Mutating a minibinder against adenosylcobinamide kinase

The target is adenosylcobinamide kinase from Bacillales: MSILVTGGARSGKSSFAERLTLSLAGQAFYVATGQAFDEEMKARIALHRQQREESGGQWETLEEPLDLPALLERLSGGKAVLVDCLTLWLSNVLLAVEGQADRQERMEQEIARLEHSVASFQGTLVLVTNEVGDGIVPEYALGRLYRDLAGRMNALLARQCQQVFLVTAGIPVELKSREYLL

The starting minibinder: QSPFFHAENLRDEAGIRRMAERLYFVGVVLYESMDDPDLEGAFERVAHAVKALLKEVPPGRRERIARRLVELMKERDPENGDILDRLLERLLN

This is the structural model for those sequences.
């Protein structure tokens, strides 16, 4: 079962996604997509990882800033997986191809690879992302491109996932059970 | 060194402008991804990237490049100029 958890900054979306994942499975992989930029940041990330793993022994942390689709293929059929977060993953991929003439096509291909790996995933998969358009991202070429790609990615994944939670003001609301059908 | 930020891009004004845009973008995306967001904390992470980048720059150019990067970020986001000024102080000390 694949679940999308979305919300804005300060929404509590990551905290809810962590609790949700452990409520569905006693043990899980925590897939961190954040990129360490230097040794000081690596040490800080390692400390947060250690704290998470010591606080109950329920998490195993994996770091994958770029090739998330391939990682999900390898983890399929095993323990539950929490990805935190698609927002950072998409930004990492965009920065990696931003200077290339075919960057739009490359981004669409990577989003399609992710969608496929989510659709074919066997087991419990929880994905954290951001609501696009509610943030403080300034309007300029890179920000507009990111916003457009994030919106399309989120819509694709929302169709694939069995549940979609919107977390706002710390309150999670499951949207697919409340979908208005005409 | 980060695969996204290369000191080679700091040789001229156009490269510095592109780098400032990328660094600012990363700061905003980090902020948007936080459960307990702190804009100053997000740009502190950007400061780590800038410090690493500046180590690859000749020492005589580091202060000028740091000041120019922060100036360009402030042009993009004048409302958070005080946070970006504190970033600069961290980079210079």
């Amino acid at each position: 079962m694949s679940i999308l958890v979305t919300g804005g900054a300060r929404s509590g979306k990551s905290s809810f996604a962590e609790r949700l994942t452990l409520s569905l499975a006693g043990q899980a992989f925590y897939v961190a997509t954040g990129q360490a930029f230097d040794e000081e940041m690596k040490a800080r990330i390692a400390l947060h990882r250690q704290q998470r793993e010591e606080s109950g022994g329920q998490w195993e942390t994996l770091e994958e800033p770029l090739d998330l689709p391939a990682l999900l293929e390898r983890l399929s059929g095993g323990k539950a997986v929490l990805v935190d977060c698609l927002t950072l993953w998409l930004s990492n991929v965009l920065l990696a191809v931003e200077g290339q003439a075919d960057r739009q096509e490359r981004m669409e291909q990577e989003i399609a690879r992710l969608e496929h790996s989510v659709a074919s995933f066997q087991g419990t998969l929880v994905l954290v992302t951001n609501e696009v358009g509610d943030g403080i991202v300034p309007e300029y070429a890179l920000g507009r491109l990111y916003r457009d790609l994030a919106g399309r990615m989120n819509a694709l994944l929302a169709r694939q996932c069995q549940q979609v939670f919107l977390v706002t003001a710390g309150i999670p609301v499951e949207l697919k059970s409340r979908e208005y059908l005409l | 060194q980060s695969p996204f930020f290369h000191a080679e891009n700091l040789r001229d004004e156009a490269g510095i402008r592109r780098m400032a845009e990328r660094l600012y973008f990363v700061g905003v995306v980090l902020y948007e991804s936080m459960d307990d967001p702190d804009l100053e904390g997000a740009f502190e992470r950007v400061a780590h990237a800038v410090k690493a980048l500046l180590k690859e720059v000749p020492p005589g150019r580091r202060e000028r490049i740091a000041r120019r990067l922060v100036e360009l970020m402030k042009e993009r986001d004048p409302e958070n100029g005080d946070i970006l000024d504190r970033l600069l102080e961290r980079l210079l000390n």

Every structure and binding outcome here is predicted by computer, and none is measured.

Does histidine in place of Arg18, a residue on the binder's second helix with no steady target contact, make the complex less stable? No, it is predicted to be more stable than with the starting design. His18 forms a hydrogen bond to target Glu98, so the shorter side chain may be better placed to meet this acidic loop residue. The mutation is kept, and this candidate becomes the running best.

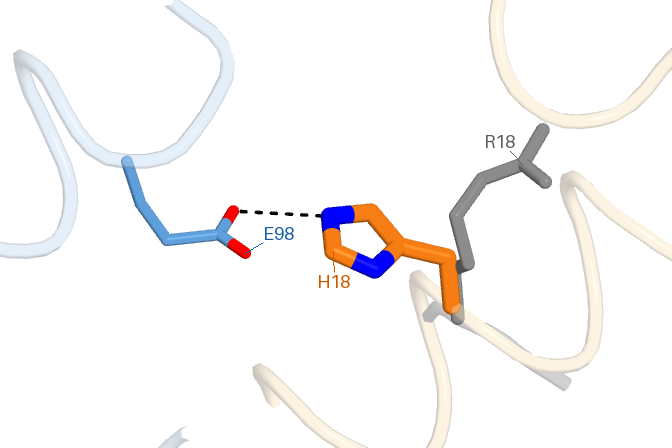
Histidine in place of Arg18 is shown by target Glu98, with the old side chain gray, the new one orange and the target blue. Only one of the repeated predictions is pictured each time, with dashes for its possible hydrogen bonds; a bond that most other predictions lack is treated as absent in the text.

Do tyrosine in place of Phe5 and glycine in place of Glu32 weaken binding? Phe5 rests on target Phe37, while Glu32 lies against target Gly135 and hydrogen-bonds to the backbone of Ile136 and Val137. Yes, predicted binding is far weaker. Tyr5 still meets Phe37, but Gly32 retains only a bond from its backbone to target Asn130. Losing the glutamate's hold is the likelier cause, though the mutations are not tested separately. Neither is kept.

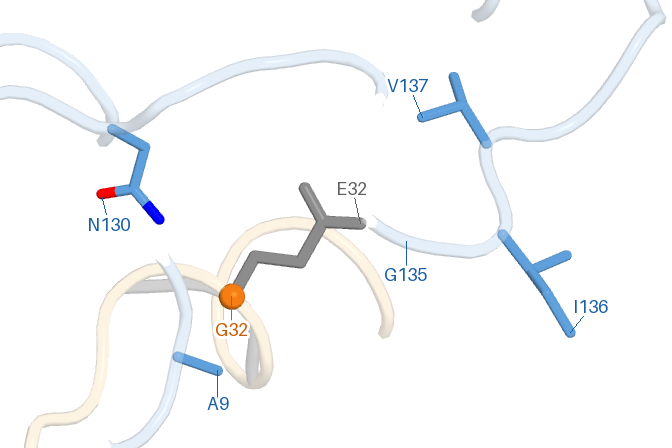
Glycine in place of Glu32, near target Asn130, Gly135, Ile136 and Val137.

Is a candidate with methionine in place of Arg22 and tyrosine in place of Arg76 better, worse or equivalent? Arg22 touches target Leu95, bonds to its backbone and forms a salt bridge with Glu98; Arg76 lies against target Tyr140. It is predicted to be equivalent. Met22 keeps the Leu95 contact without the polar bonds, and Tyr76 still meets Tyr140. Those bonds may be dispensable here, or the mutations may offset each other. The running best stands.

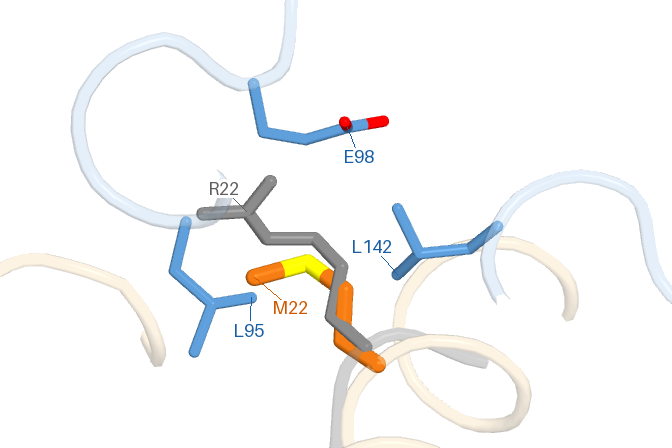
Methionine in place of Arg22, near target Leu95 and Glu98.

Does glutamine in place of Glu32, which bonds to the backbone of target Ile136 and Val137, improve binding? No, the candidate is predicted to bind worse and is set aside. Gln32 loses both bonds and the contact with target Gly135. The two side chains are similar in size, which suggests that in this design the charged carboxylate is the better partner for backbone NH groups.

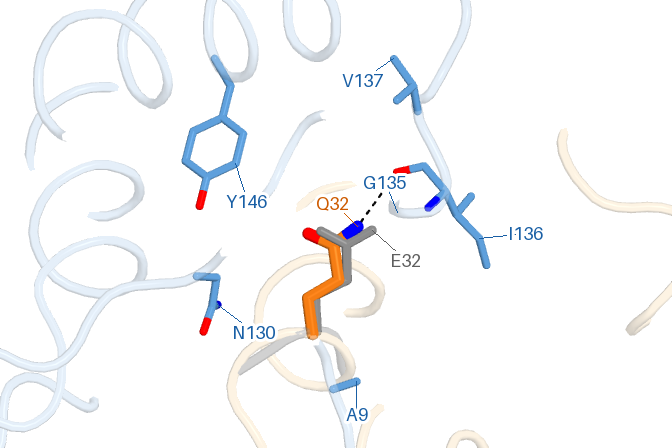
Glutamine in place of Glu32, near target Gly135, Ile136 and Val137.

What follows from isoleucine in place of Phe25, whose ring sits among target Ser91, Leu95, Leu142 and Tyr146? Predicted binding becomes far weaker, and the mutation is dropped. The binder can no longer be placed reliably on the target, so there are no new contacts to describe. A shorter, branched side chain probably cannot fill this largely hydrophobic pocket as the ring does.

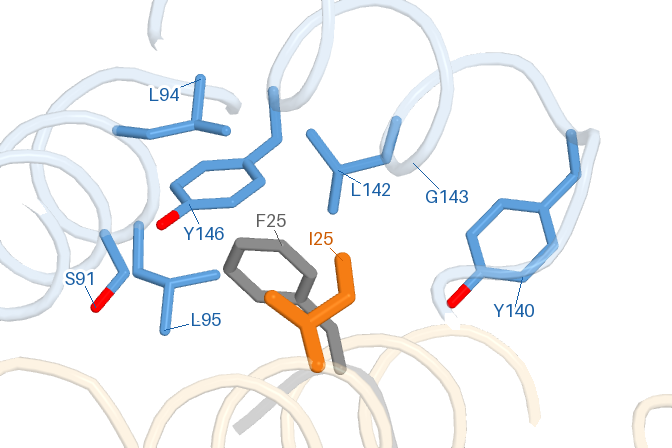
Isoleucine in place of Phe25, with target Ser91, Leu95, Leu142 and Tyr146.

Do tyrosine in place of Phe25, in that same pocket, and leucine in place of Arg45, which touches target Met41 from the third helix, give a stronger binder or a weaker one? The prediction is a weaker one. Tyr25 keeps the pocket contacts and adds hydrogen bonds to target Ser91 and Tyr140, while Leu45 meets target Arg44 instead of Met41. Burying a hydroxyl may cost more than its bond repays, but either mutation could be responsible. Both are discarded.

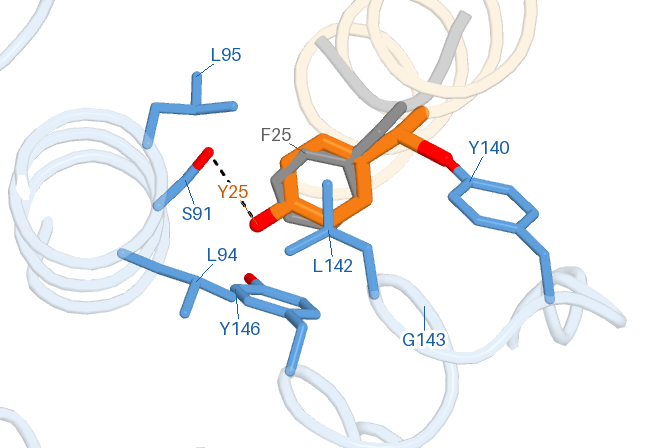
Tyrosine in place of Phe25, among target Ser91, Leu95, Tyr140, Leu142 and Tyr146.

Do tyrosine in place of Val29 and tyrosine in place of Asp35 make the association less stable? Val29 touches target Thr87 and Ser91, and Asp35, in a binder loop, bonds to the backbone of target Lys13, Ser14 and Ser15. Yes, the modelled association is far less stable. The binder shifts, with Tyr29 against target Pro138 and Tyr146 and Tyr35 against target Met41 and Leu88. One or both rings probably cannot fit the original arrangement, and neither is carried forward.

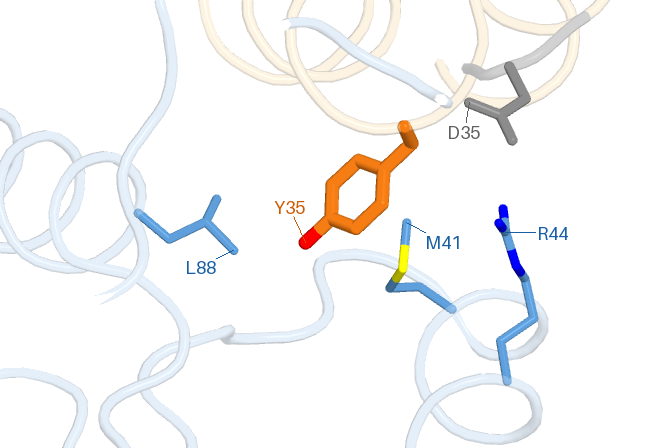
Tyrosine in place of Asp35, with the old binder laid onto the new pose, near target Met41, Arg44 and Leu88.

Do arginine in place of Glu32 and isoleucine in place of Leu69 weaken binding? Glu32 holds the backbone of target Ile136 and Val137, whereas Leu69, on the fourth helix, has no regular target contact. Yes, predicted binding falls sharply. Arg32 keeps only its backbone bond to target Asn130, and Ile69 gains no contact. Arginine cannot accept hydrogen bonds as glutamate does, a plausible cause, though an effect of Ile69 is not excluded. The running best is unchanged.

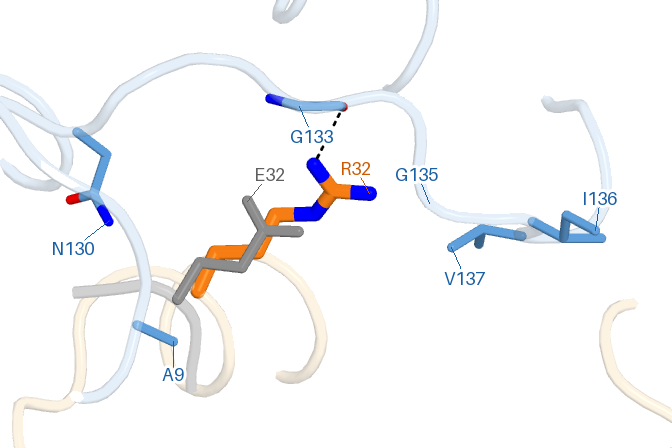
Arginine in place of Glu32, near target Asn130, Ile136 and Val137.

Is the binder better, worse or equivalent with arginine in place of His48, which hydrogen-bonds to target Asp38 and touches target Glu40 and Met41? It is predicted to be worse, so histidine stays. Arg48 gains a salt bridge with target Glu40, but loses the Asp38 bond and the Met41 contact and comes close to target Arg44. Those losses and the repulsion between positive charges may outweigh the new bridge.

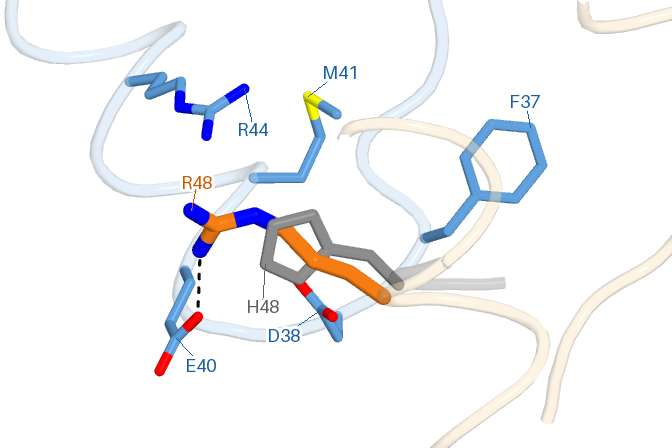
Arginine in place of His48, near target Asp38, Glu40, Met41 and Arg44.

Do glutamine in place of Arg45 and isoleucine in place of Arg76 improve binding? The arginines touch target Met41 and Tyr140, respectively. Yes, computed binding goes up, and both mutations join His18 in the running best. The new residues keep the same partners, while binder Glu21 gains bonds to the backbone of target Ala141 and Leu142. Uncharged side chains may suit methionine and tyrosine neighbours better, although each mutation's share is unknown.

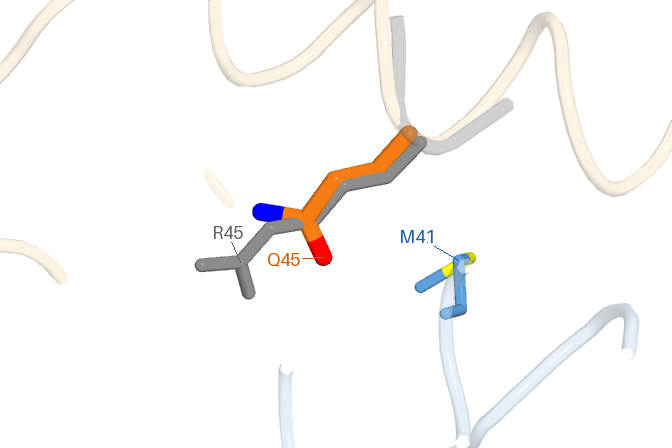
Glutamine in place of Arg45, beside target Met41.

What do glutamate in place of Ser2 and proline in place of Arg22 do to binding? Ser2 only grazes target Phe37, while Arg22 bonds to target Leu95 and Glu98. Binding is predicted to weaken, and the pair is dropped. Glu2 finds no steady partner, Pro22 touches only target Leu142, and binder His18 also loses its bond to Glu98. The lost polar contacts may be the cause, along with proline's tendency to disturb a helix.

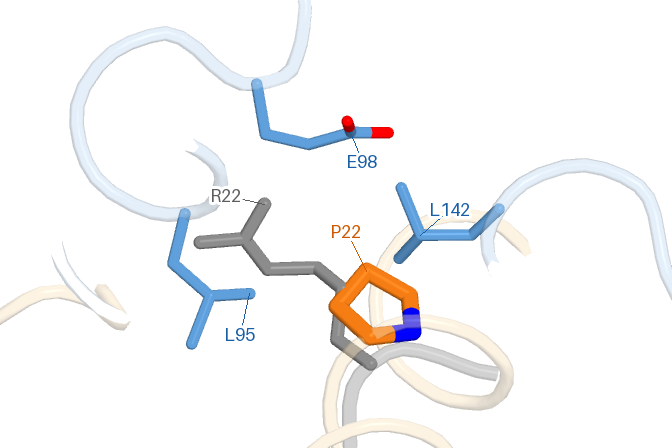
Proline in place of Arg22, near target Leu95, Glu98 and Leu142.

Is a candidate with arginine in place of Val28 and aspartate in place of the binder's Glu40 stronger or weaker than the running best? Val28 just brushes target Tyr140, and binder Glu40 has no consistent target contact. It is predicted to be stronger and becomes the running best. Arg28 only skims target Val137 and Tyr140, Asp40 gains no contact, and binder Tyr24 now meets target Pro138. These small changes do not clearly explain the gain.

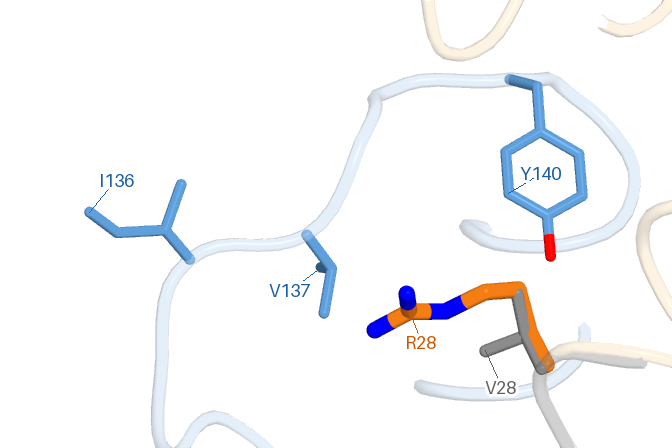
Arginine in place of Val28, near target Ile136, Val137 and Tyr140.

Do valine in place of Ser33 and alanine in place of Lys55 destabilize the complex? Ser33 rests on target Leu88, and Lys55 has no steady partner on the target. No, predicted stability is about the same. Val33 reaches target Cys85 and Thr87 as well as Leu88, while Ala55 adds no contact. Losses elsewhere, such as binder Val29 leaving target Tyr146, may cancel the extra packing. Neither mutation is kept.

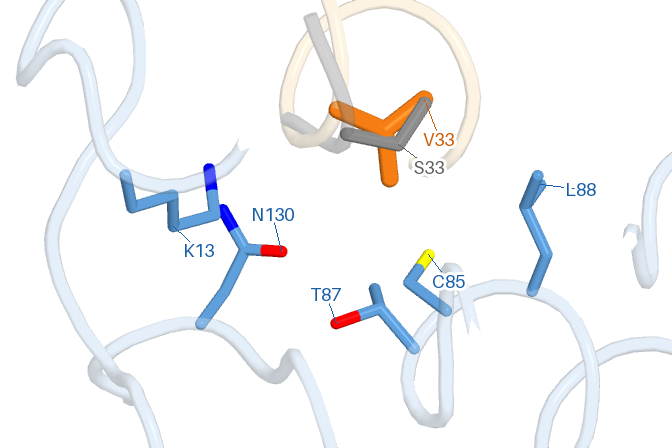
Valine in place of Ser33, near target Cys85, Thr87 and Leu88.

Do arginine in place of Glu32 and threonine in place of Ser33 weaken binding? In the current running best, Glu32 bonds only through its own backbone, to target Lys13 and Asn130, and Ser33 touches target Leu88. No, modelled binding looks unaffected. Arg32 keeps the Asn130 bond and adds one to the backbone of target Glu131, while Thr33 touches target Thr87 and Leu88. Arginine may be tolerated now because the glutamate no longer holds target Ile136 and Val137, or Thr33 may compensate. The running best stands.

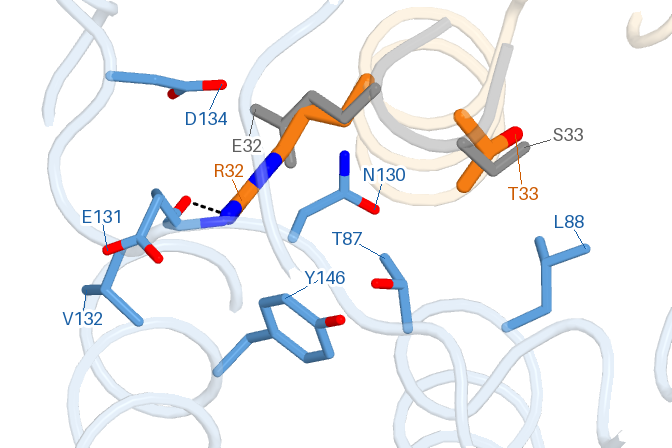
Arginine in place of Glu32 and threonine in place of Ser33, near target Thr87, Leu88, Asn130 and Glu131.

Do methionine in place of Arg28 and asparagine in place of Asp35 give a better, worse or equivalent binder? Arg28 lightly touches target Val137 and Tyr140, and Asp35 bonds to the target backbone from Lys13 to Ser15. The prediction is an equivalent one, and neither is adopted. Met28 grazes Tyr140, and Asn35 bonds only to target Ser14. The contacts do not explain why giving up the aspartate's bonds costs so little.

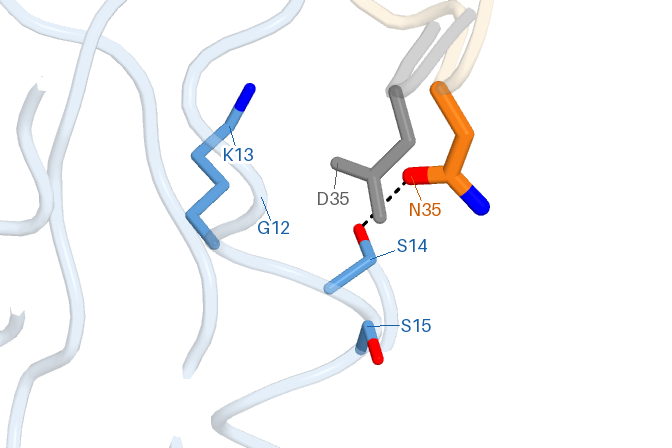
Asparagine in place of Asp35, near target Gly12, Lys13, Ser14 and Ser15.

Do methionine in place of Arg22 and tyrosine in place of Glu44 improve binding? Arg22 bonds to target Leu95 and forms a salt bridge with Glu98; binder Glu44 forms one with target Arg44, close to the like charge of target Glu40. No, the candidate is expected to bind worse and is set aside. Met22 still touches Leu95 and Glu98 but bonds to neither, and Tyr44 has no steady contact. Since Met22 is tolerated alongside Tyr76, the cost may come from Tyr44 or from losing both bridges together.

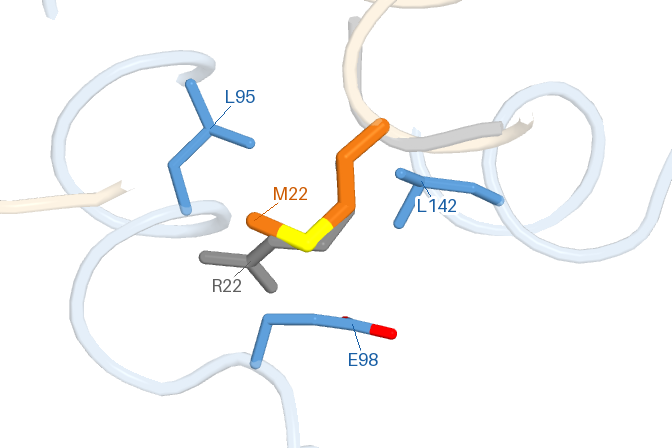
Methionine in place of Arg22, near target Leu95, Glu98 and Leu142.

Which design is best overall? It carries His18, Arg28, Asp40, Gln45 and Ile76, has a confidently modelled interface, and is predicted to bind far better than the start. Its sequence is: QSPFFHAENLRDEAGIRHMAERLYFVGRVLYESMDDPDLDGAFEQVAHAVKALLKEVPPGRRERIARRLVELMKEIDPENGDILDRLLERLLN

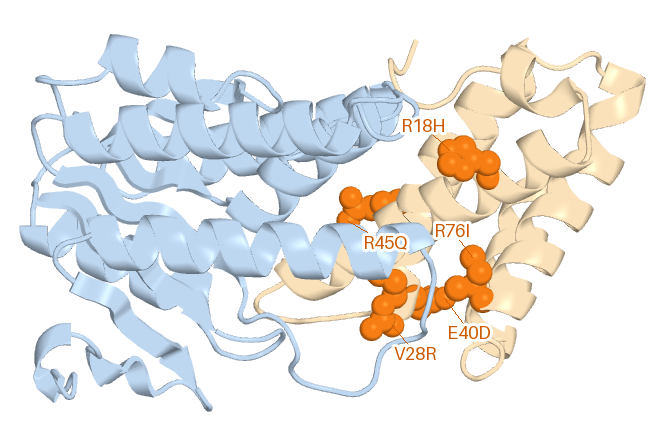
The whole final complex, with the target pale blue, the binder pale orange and the side chains that differ from the start as orange spheres.

What does this target want from a binder? The predictions favor a hydrophobic centre on the binder's second helix, with phenylalanine at 25 among target Leu95, Leu142 and Tyr146 and a compact valine at 29. Binder Phe4 adds packing against target Leu95, while binder Phe5, Val26 and Ala49 surround target Phe37. Around this centre they favor histidine at 18 and arginine at 22 facing target Glu98, histidine at 48 facing target Asp38, and probably glutamate at 44 facing target Arg44. The uncharged Gln45 and Ile76 are favored as a pair, as are Arg28 and Asp40, for less evident reasons. Binder position 35 suits a small polar residue, aspartate or apparently asparagine, and position 32 suits glutamate wherever it reaches the backbone of target Ile136 and Val137.

What is best avoided? The predictions argue against isoleucine at binder position 25, arginine at 48, and replacing Glu32 while its side chain is engaged. Paired mutations also cast doubt on tyrosine at 25, 29, 35 or 44 and on proline at 22. An added hydrogen bond or salt bridge does not guarantee better predicted binding, so each needs weighing against nearby charges and the contacts it displaces.